The target was an HTH marR-type domain-containing protein from Acidihalobacter aeolianus.

Target sequence: MRLTPRQIRALSMLGKNPVSRATLDEHAGCSNSPALIAGLRRMGLALPCTMVPCRDRDGRKTHYGLYRATGDDRRKIAELLGDSE

Starting nanobody (the binder), numbered sequentially along the chain: QVQLQESGGGLVQAGGSLRLSCAVSGITVSRAVMYWYRQAPGKQRELVAIIFRSGSTKYADSAKGRFTISRDNTKNTVYLQMDNLKPEDTAVYYCNAIRRVTQYWGQGTQVTVSS

Predicted complex (target, then binder):
Amino acid sequence: MRLTPRQIRALSMLGKNPVSRATLDEHAGCSNSPALIAGLRRMGLALPCTMVPCRDRDGRKTHYGLYRATGDDRRKIAELLGDSE
Amino acid sequence: QVQLQESGGGLVQAGGSLRLSCAVSGITVSRAVMYWYRQAPGKQRELVAIIFRSGSTKYADSAKGRFTISRDNTKNTVYLQMDNLKPEDTAVYYCNAIRRVTQYWGQGTQVTVSS
Repeated sequence: MRLTPRQIRALSMLGKNPVSRATLDEHAGCSNSPALIAGLRRMGLALPCTMVPCRDRDGRKTHYGLYRATGDDRRKIAELLGDSE
Repeated sequence: QVQLQESGGGLVQAGGSLRLSCAVSGITVSRAVMYWYRQAPGKQRELVAIIFRSGSTKYADSAKGRFTISRDNTKNTVYLQMDNLKPEDTAVYYCNAIRRVTQYWGQGTQVTVSS
């Protein structure tokens, strides 16, 4: 049985870039990103989530959450996807 | 066909040891990410240990220092050495492989740890 399409899309995105929760919800095909990430962590990935503070052009304080693959995570993602073969 | 066959489960007293084996056919264990999971009655299945293609390993907090995952590439077999077993380790243990986005599961082997 294959990994789910959501899992494959999430792994592919995380292997390339940090990914916001909103991006995961949109491209993973549901609003259930916490469950998706928990499943990926059960596969051995760390996927830390950080709140990144920022200001918009108007000076308003804001922040957003990002899931980021560590360097070790990126190597493990390549193994799961088979990219090194 | 790919097959994963666990063996080595059984009844053991607390403090004892067991070695689980997962004999694999149809895929090469050194080219897959290999996992051990367990599931106790009424609980969700949980990760126990991983061995990656590189040979690096990862363990759940409950297994660290007591359990060791390893593989024997000539026998195409993955092992879980379980030492200092506790009643909380009682569960069905499953072998799992992921290769090229395809995953394979064994049937499981029962481990029962009596006090």

All structures and binding effects described here were computed, and none was measured.

The first design combined F52→L and R53→K in the binder's CDR2, and it ranked worse than the starting nanobody. Neither sequence could be placed on the target with confidence, so there were no contacts to explain the difference. The starting nanobody remained the reference, the best design so far and the one on which further substitutions were made.

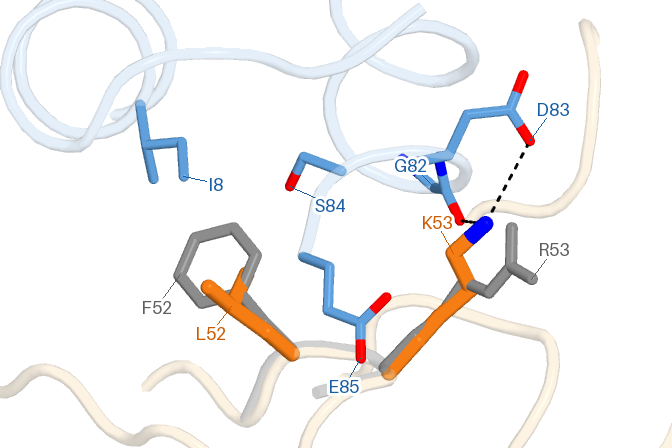
F52→L and R53→K near target I8 and G82 to E85, with the old binder laid onto the new pose, old side chains in gray, new ones in orange and target residues in blue. Only one of the repeated predictions is pictured each time, with dashes for its possible hydrogen bonds; some don't hold up in repeat predictions, and the text doesn't count them.

Y35→G in CDR1, together with I50→F in CDR2, underperformed in silico. The pair removed a ring at one position and added one at the other. The binding mode stayed uncertain, and neither substitution was kept.

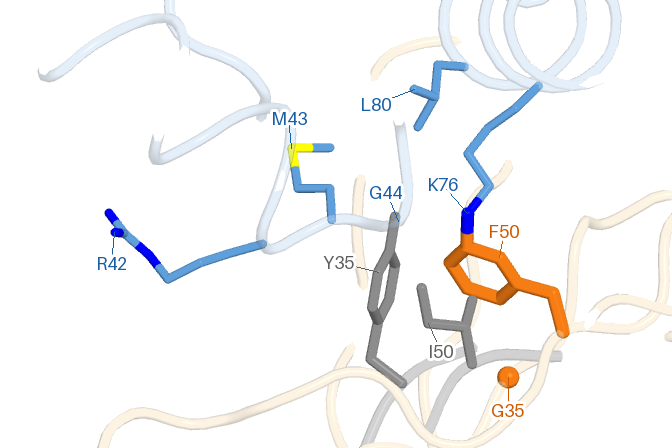
Y35→G and I50→F with target R42, M43, G44, K76 and L80.

K58→H, in CDR2, gave a poorer predicted binder. A flexible, positively charged side chain had become a shorter, mostly neutral ring, but without a reliable pose the loss could not be tied to any contact.

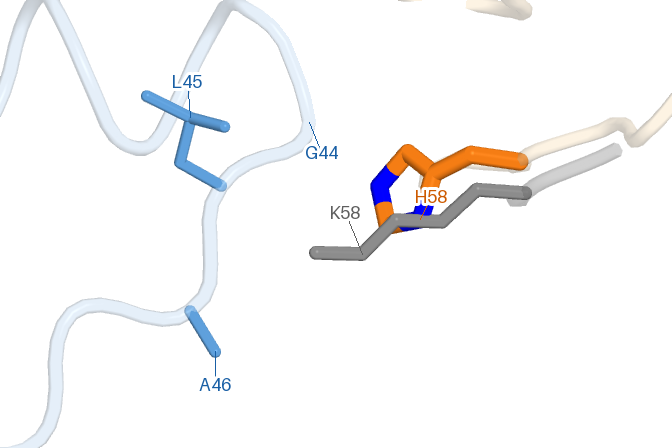
K58→H with target G44, L45 and A46.

With R53→K in CDR2 and T102→Y in CDR3, the ranking stayed about level. Keeping the charge at 53 while adding a ring at 102 did not settle the nanobody on the target, and the reference was unchanged.

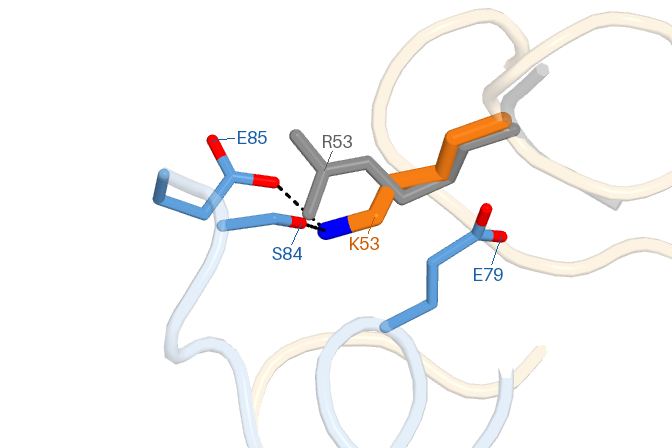
R53→K with target E79, S84 and E85.

K58→W in CDR2 and Q103→V in CDR3 together brought a predicted loss. Both replaced polar side chains with hydrophobic ones, yet no trustworthy pose emerged to show why the design fell behind.

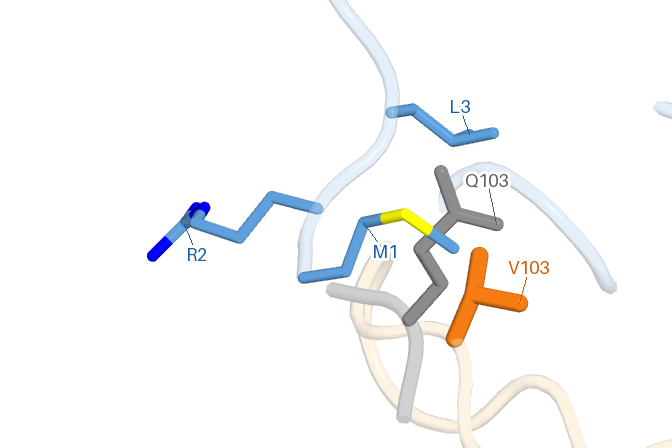
Q103→V with target M1, R2 and L3.

Pairing R53→K with I98→D in CDR3 was predicted to be damaging, and the pose was again unresolved. Since R53→K had been tolerated alongside T102→Y, the new negative charge at 98 was the likelier cause, though it was not tested alone.

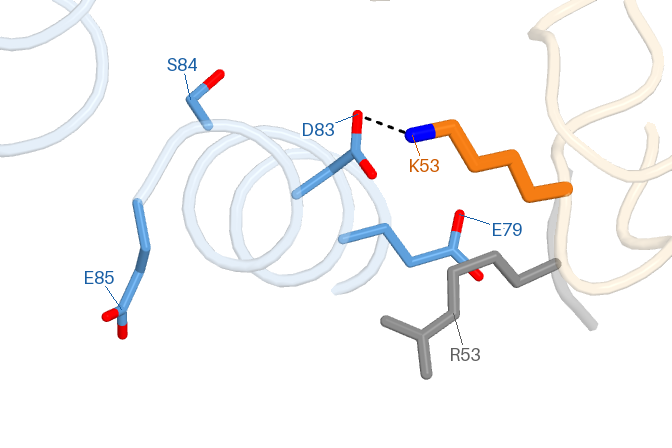
R53→K with target E79, D83, S84 and E85.

The design carrying F52→W and S54→F, both in CDR2, outperformed the reference in silico. Where there had been no dependable pose, there was now a defined interface. Binder W52 lay against target G44, in a loop, and the helical residues K76, E79 and L80, while binder F54 rested on target R75 and E79.

Although this helix is rich in charged residues, their side chains have hydrocarbon stems on which a flat ring can lie. The added aromatic surface probably helped anchor CDR2 there, but the share of each substitution was unknown. Both were carried forward in the new reference.

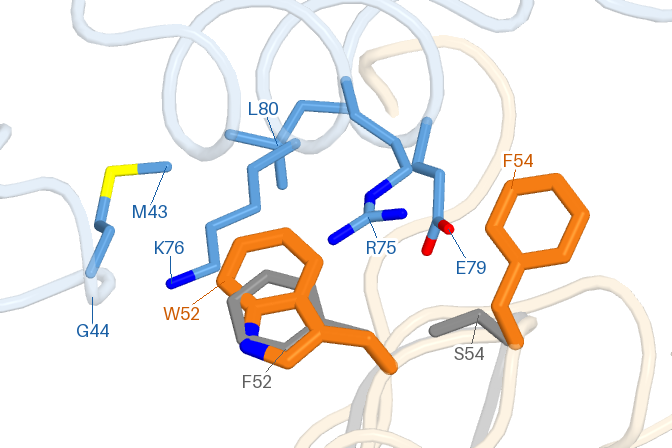
F52→W and S54→F with target M43, G44, R75, K76, E79 and L80.

Q103→L in CDR3 was predicted to be tolerated, with no clear gain. The glutamine had touched target L3 and formed a backbone-to-backbone hydrogen bond with target M1. Leucine preserved both and also packed against target M1 and R2. Elsewhere, binder V33 lost contact with target L80, which may have offset the extra packing. The substitution was not adopted at this point.

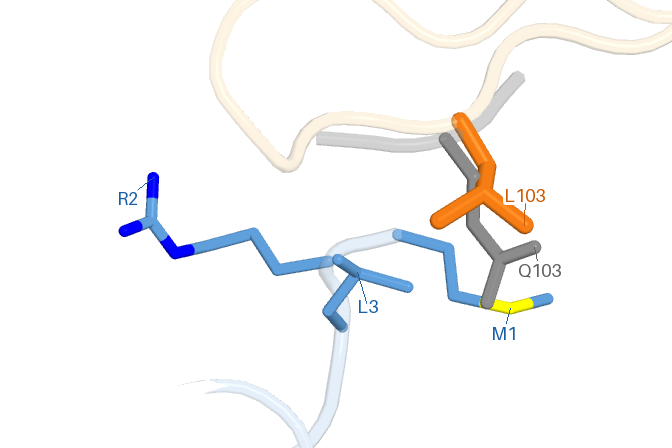
Q103→L with target M1, R2 and L3.

R53→V in CDR2 produced a better predicted binder. The arginine had packed against target E79, hydrogen-bonded to it through the binder's backbone and formed a salt bridge with target E85. Valine kept both interactions with E79 and gave up the salt bridge.

The contacts alone did not explain the improvement. An exposed salt bridge to a chain's last residue may be worth little, and a compact, branched side chain may have steadied the loop between the two aromatics. V53 became part of the reference.

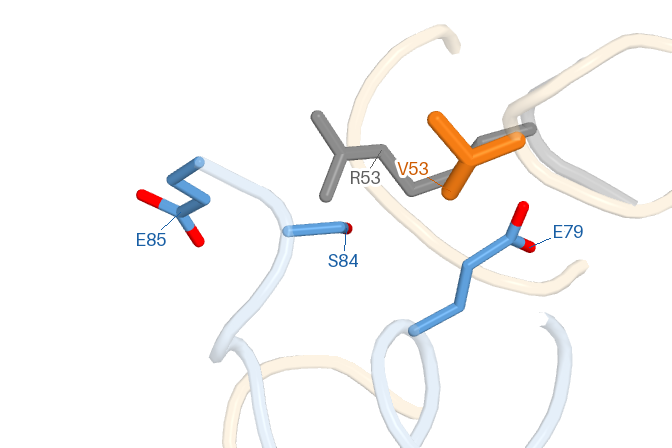
R53→V with target E79, S84 and E85.

T102→M in CDR3 left the ranking essentially unchanged. Threonine had only grazed target M1 and R2, whereas the longer methionine packed against both. Fuller contact with this probably mobile end of the target was evidently not enough for a predicted gain, and T102 stayed.

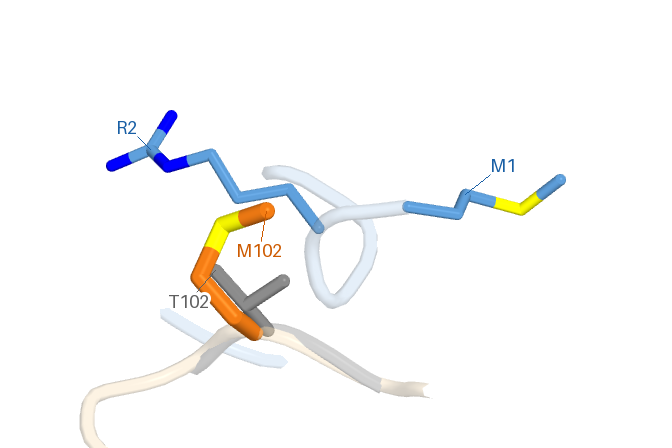
T102→M with target M1 and R2.

A design with F54→Y in CDR2 and I98→L in CDR3 ranked far worse. In the reference, binder F54 had lain on target R75 and E79, with a backbone hydrogen bond to E79, and binder I98 had packed against target L80. The variant could no longer be placed reliably.

Both substitutions were conservative, one adding a hydroxyl and the other moving a branch point. The result suggested that the fit was sensitive to small changes at one or both positions. The pair was discarded.

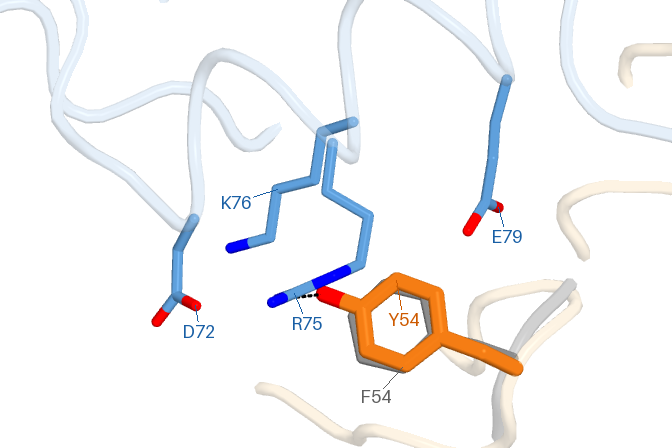
F54→Y with target D72, R75, K76 and E79.

Combining W52→M in CDR2 with Q103→L in CDR3 caused a large predicted loss. The pose became uncertain, leaving no support for the packing of binder W52 on target G44, K76, E79 and L80, or for the contacts of binder residue 103 with target M1 and L3. Q103→L had been tolerated alone, so suspicion fell on the methionine. It is hydrophobic, but a thin, flexible chain probably could not replace the broad face of the indole.

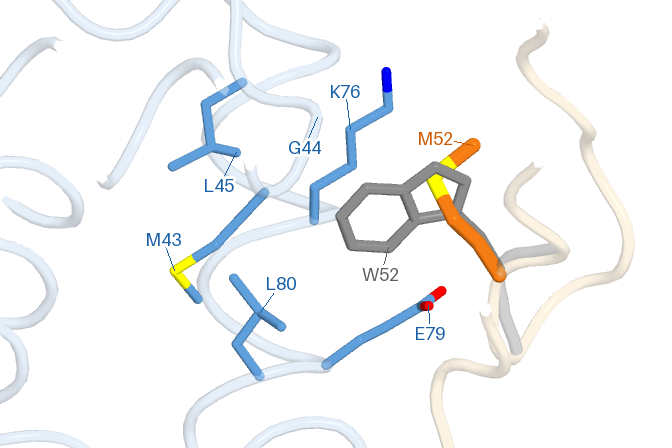
W52→M with target M43, G44, L45, K76, E79 and L80, the variant laid onto the earlier design's pose.

R100→D and V101→F, neighbors in CDR3, were together predicted to be severely damaging. Binder R100 had formed a salt bridge with target E85. Binder V101 had nestled against target L3, I8 and L81, while its backbone hydrogen-bonded to the backbones of target L3 and L80.

No convincing pose survived the change. Aspartate would be expected to repel E85, and phenylalanine may have been too bulky to let the backbones meet. Either could have accounted for the result, and the reference was retained.

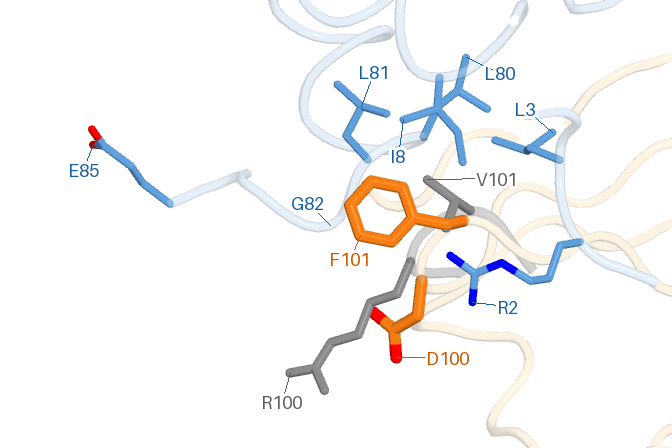
R100→D and V101→F with target R2, L3, I8, L80, L81, G82 and E85.

On its own, W52→E in CDR2 underperformed by a wide margin in silico. Tryptophan had covered target G44, K76, E79 and L80, and with glutamate the binding mode was no longer defined. Although target K76 offered a possible charge partner, the carboxylate would also have sat near acidic E79 and hydrophobic L80. This single substitution showed how heavily the modelled complex depended on position 52, and W52 was kept.

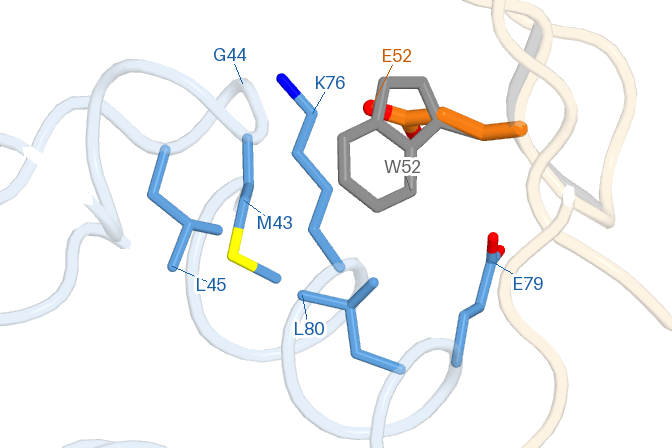
W52→E with target M43, G44, L45, K76, E79 and L80, the variant laid onto the earlier design's pose.

Y35→V in CDR1, made with Q103→L in CDR3, ranked far better. Binder Y35 had packed against target M43 and hydrogen-bonded to its backbone, whereas valine made no consistent contact with the target. Other binder residues took over: framework L47 and CDR2 I50 now packed on M43, and W52 gained a hydrogen bond to the M43 backbone while losing contact with target G44. Binder L103 kept the backbone bond to target M1 and extended its packing from target L3 to M1 and R2.

The smaller residue at 35 seemed to make room for target M43 to settle among hydrophobic side chains. Q103→L had been neutral in an earlier reference, which pointed toward Y35→V or the combination, but valine was never tested alone. Nor did shrinking position 35 guarantee a gain, as glycine there had ranked worse when paired with I50→F. Both V35 and L103 entered the reference.

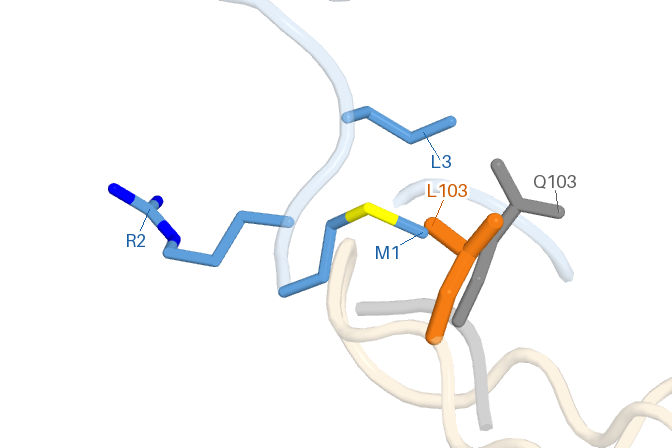
Q103→L with target M1, R2 and L3.

W52→F and F54→S restored the starting residues at these CDR2 positions and gave a much poorer predicted binder. Binder F52 still reached target K76, E79 and L80, but it lost the packing on target M43 and L45. Lacking the indole NH, it also made no hydrogen bond to the M43 backbone. Binder S54 kept the backbone bond to target E79 but none of the packing on R75, K76 and E79. The reduced coverage at both positions plausibly explained the drop, and the reversal was rejected.

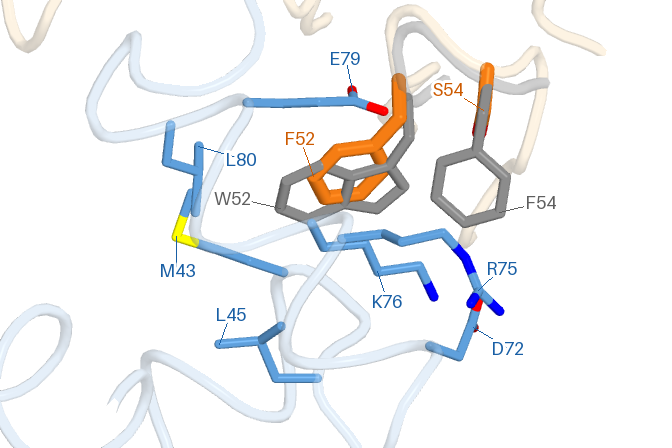
W52→F and F54→S with target M43, L45, D72, R75, K76, E79 and L80.

F54→N in CDR2 with L103→M in CDR3 amounted to a predicted loss. Like serine, asparagine held the backbone bond to target E79 and gave up the ring's packing on R75, K76 and E79. Methionine kept the backbone bond to target M1 and the packing on R2 and L3, but no longer packed on M1. Binder W52 also lost touch with target L45. The main hydrogen bonds at both substituted positions survived, so thinner packing was the likely cause. The reference stood.

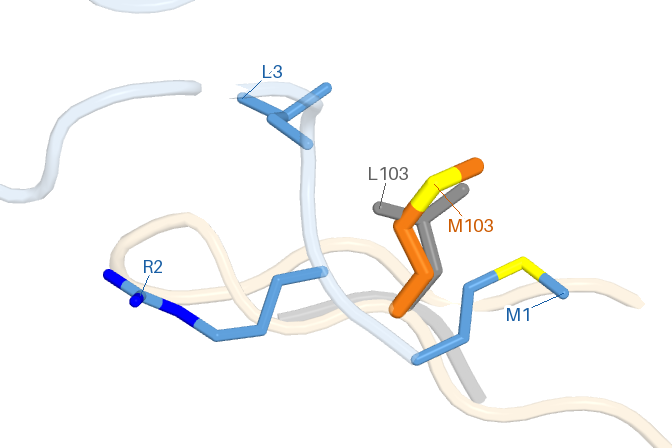
L103→M with target M1, R2 and L3.

The design with W52→T in CDR2 and T102→K in CDR3 fell far below the reference in silico, and its pose could not be established. Threonine was presumably too small to span target M43, L45, K76, E79 and L80 as tryptophan had. Binder T102 had only brushed target M1 and R2, but a lysine there might have been repelled by R2. The two effects could not be separated, although the result agreed with every other replacement of W52.

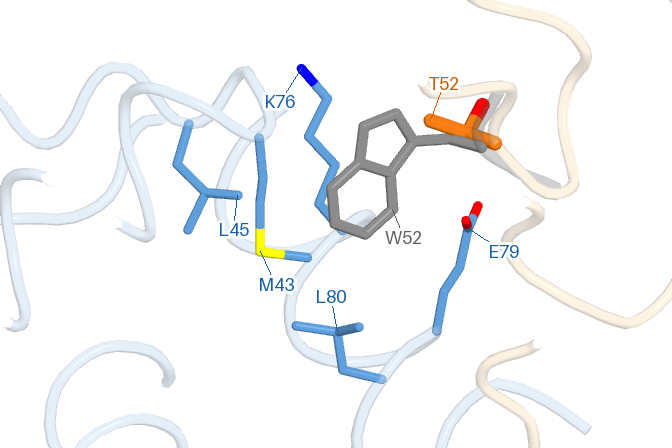
W52→T with target M43, L45, K76, E79 and L80, the variant laid onto the earlier design's pose.

The best design overall carried Y35→V, F52→W, R53→V, S54→F and Q103→L. It ranked far better than the starting nanobody, and its interface was predicted with moderate confidence.

Final sequence: QVQLQESGGGLVQAGGSLRLSCAVSGITVSRAVMVWYRQAPGKQRELVAIIWVFGSTKYADSAKGRFTISRDNTKNTVYLQMDNLKPEDTAVYYCNAIRRVTLYWGQGTQVTVSS

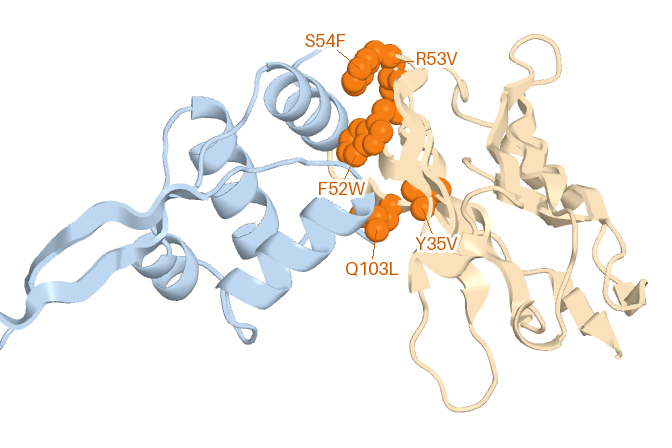
The whole final complex, with the target in pale blue, the binder in pale orange and the side chains that differ from the start as orange spheres.

Against this target, the predictions favored aromatic cover of the helix bearing R75, K76, E79 and L80. Binder position 52 called for tryptophan, which linked that helix to target M43 and L45 and hydrogen-bonded to the M43 backbone. Phenylalanine was preferred at binder 54, with a compact valine at 53, and both backbones bonded to target E79. Target M43 was best served by binder L47, I50 and K58, with valine leaving room at 35.

In CDR3, the favored arrangement had binder I98 on target L80, R100 paired with target E85, and V101 tucked against target L3, I8 and L81 with its backbone hydrogen bonds intact. Binder L103 and framework W105 covered the target's N-terminus, though extra packing there did little by itself.

The predictions argued against smaller or charged residues at binder 52 and small polar ones at 54. They also disfavored an acid at 100 with a bulky ring at 101, and even the mild pairing of tyrosine at 54 with leucine at 98, although these warnings applied to the pairs and not to each substitution alone.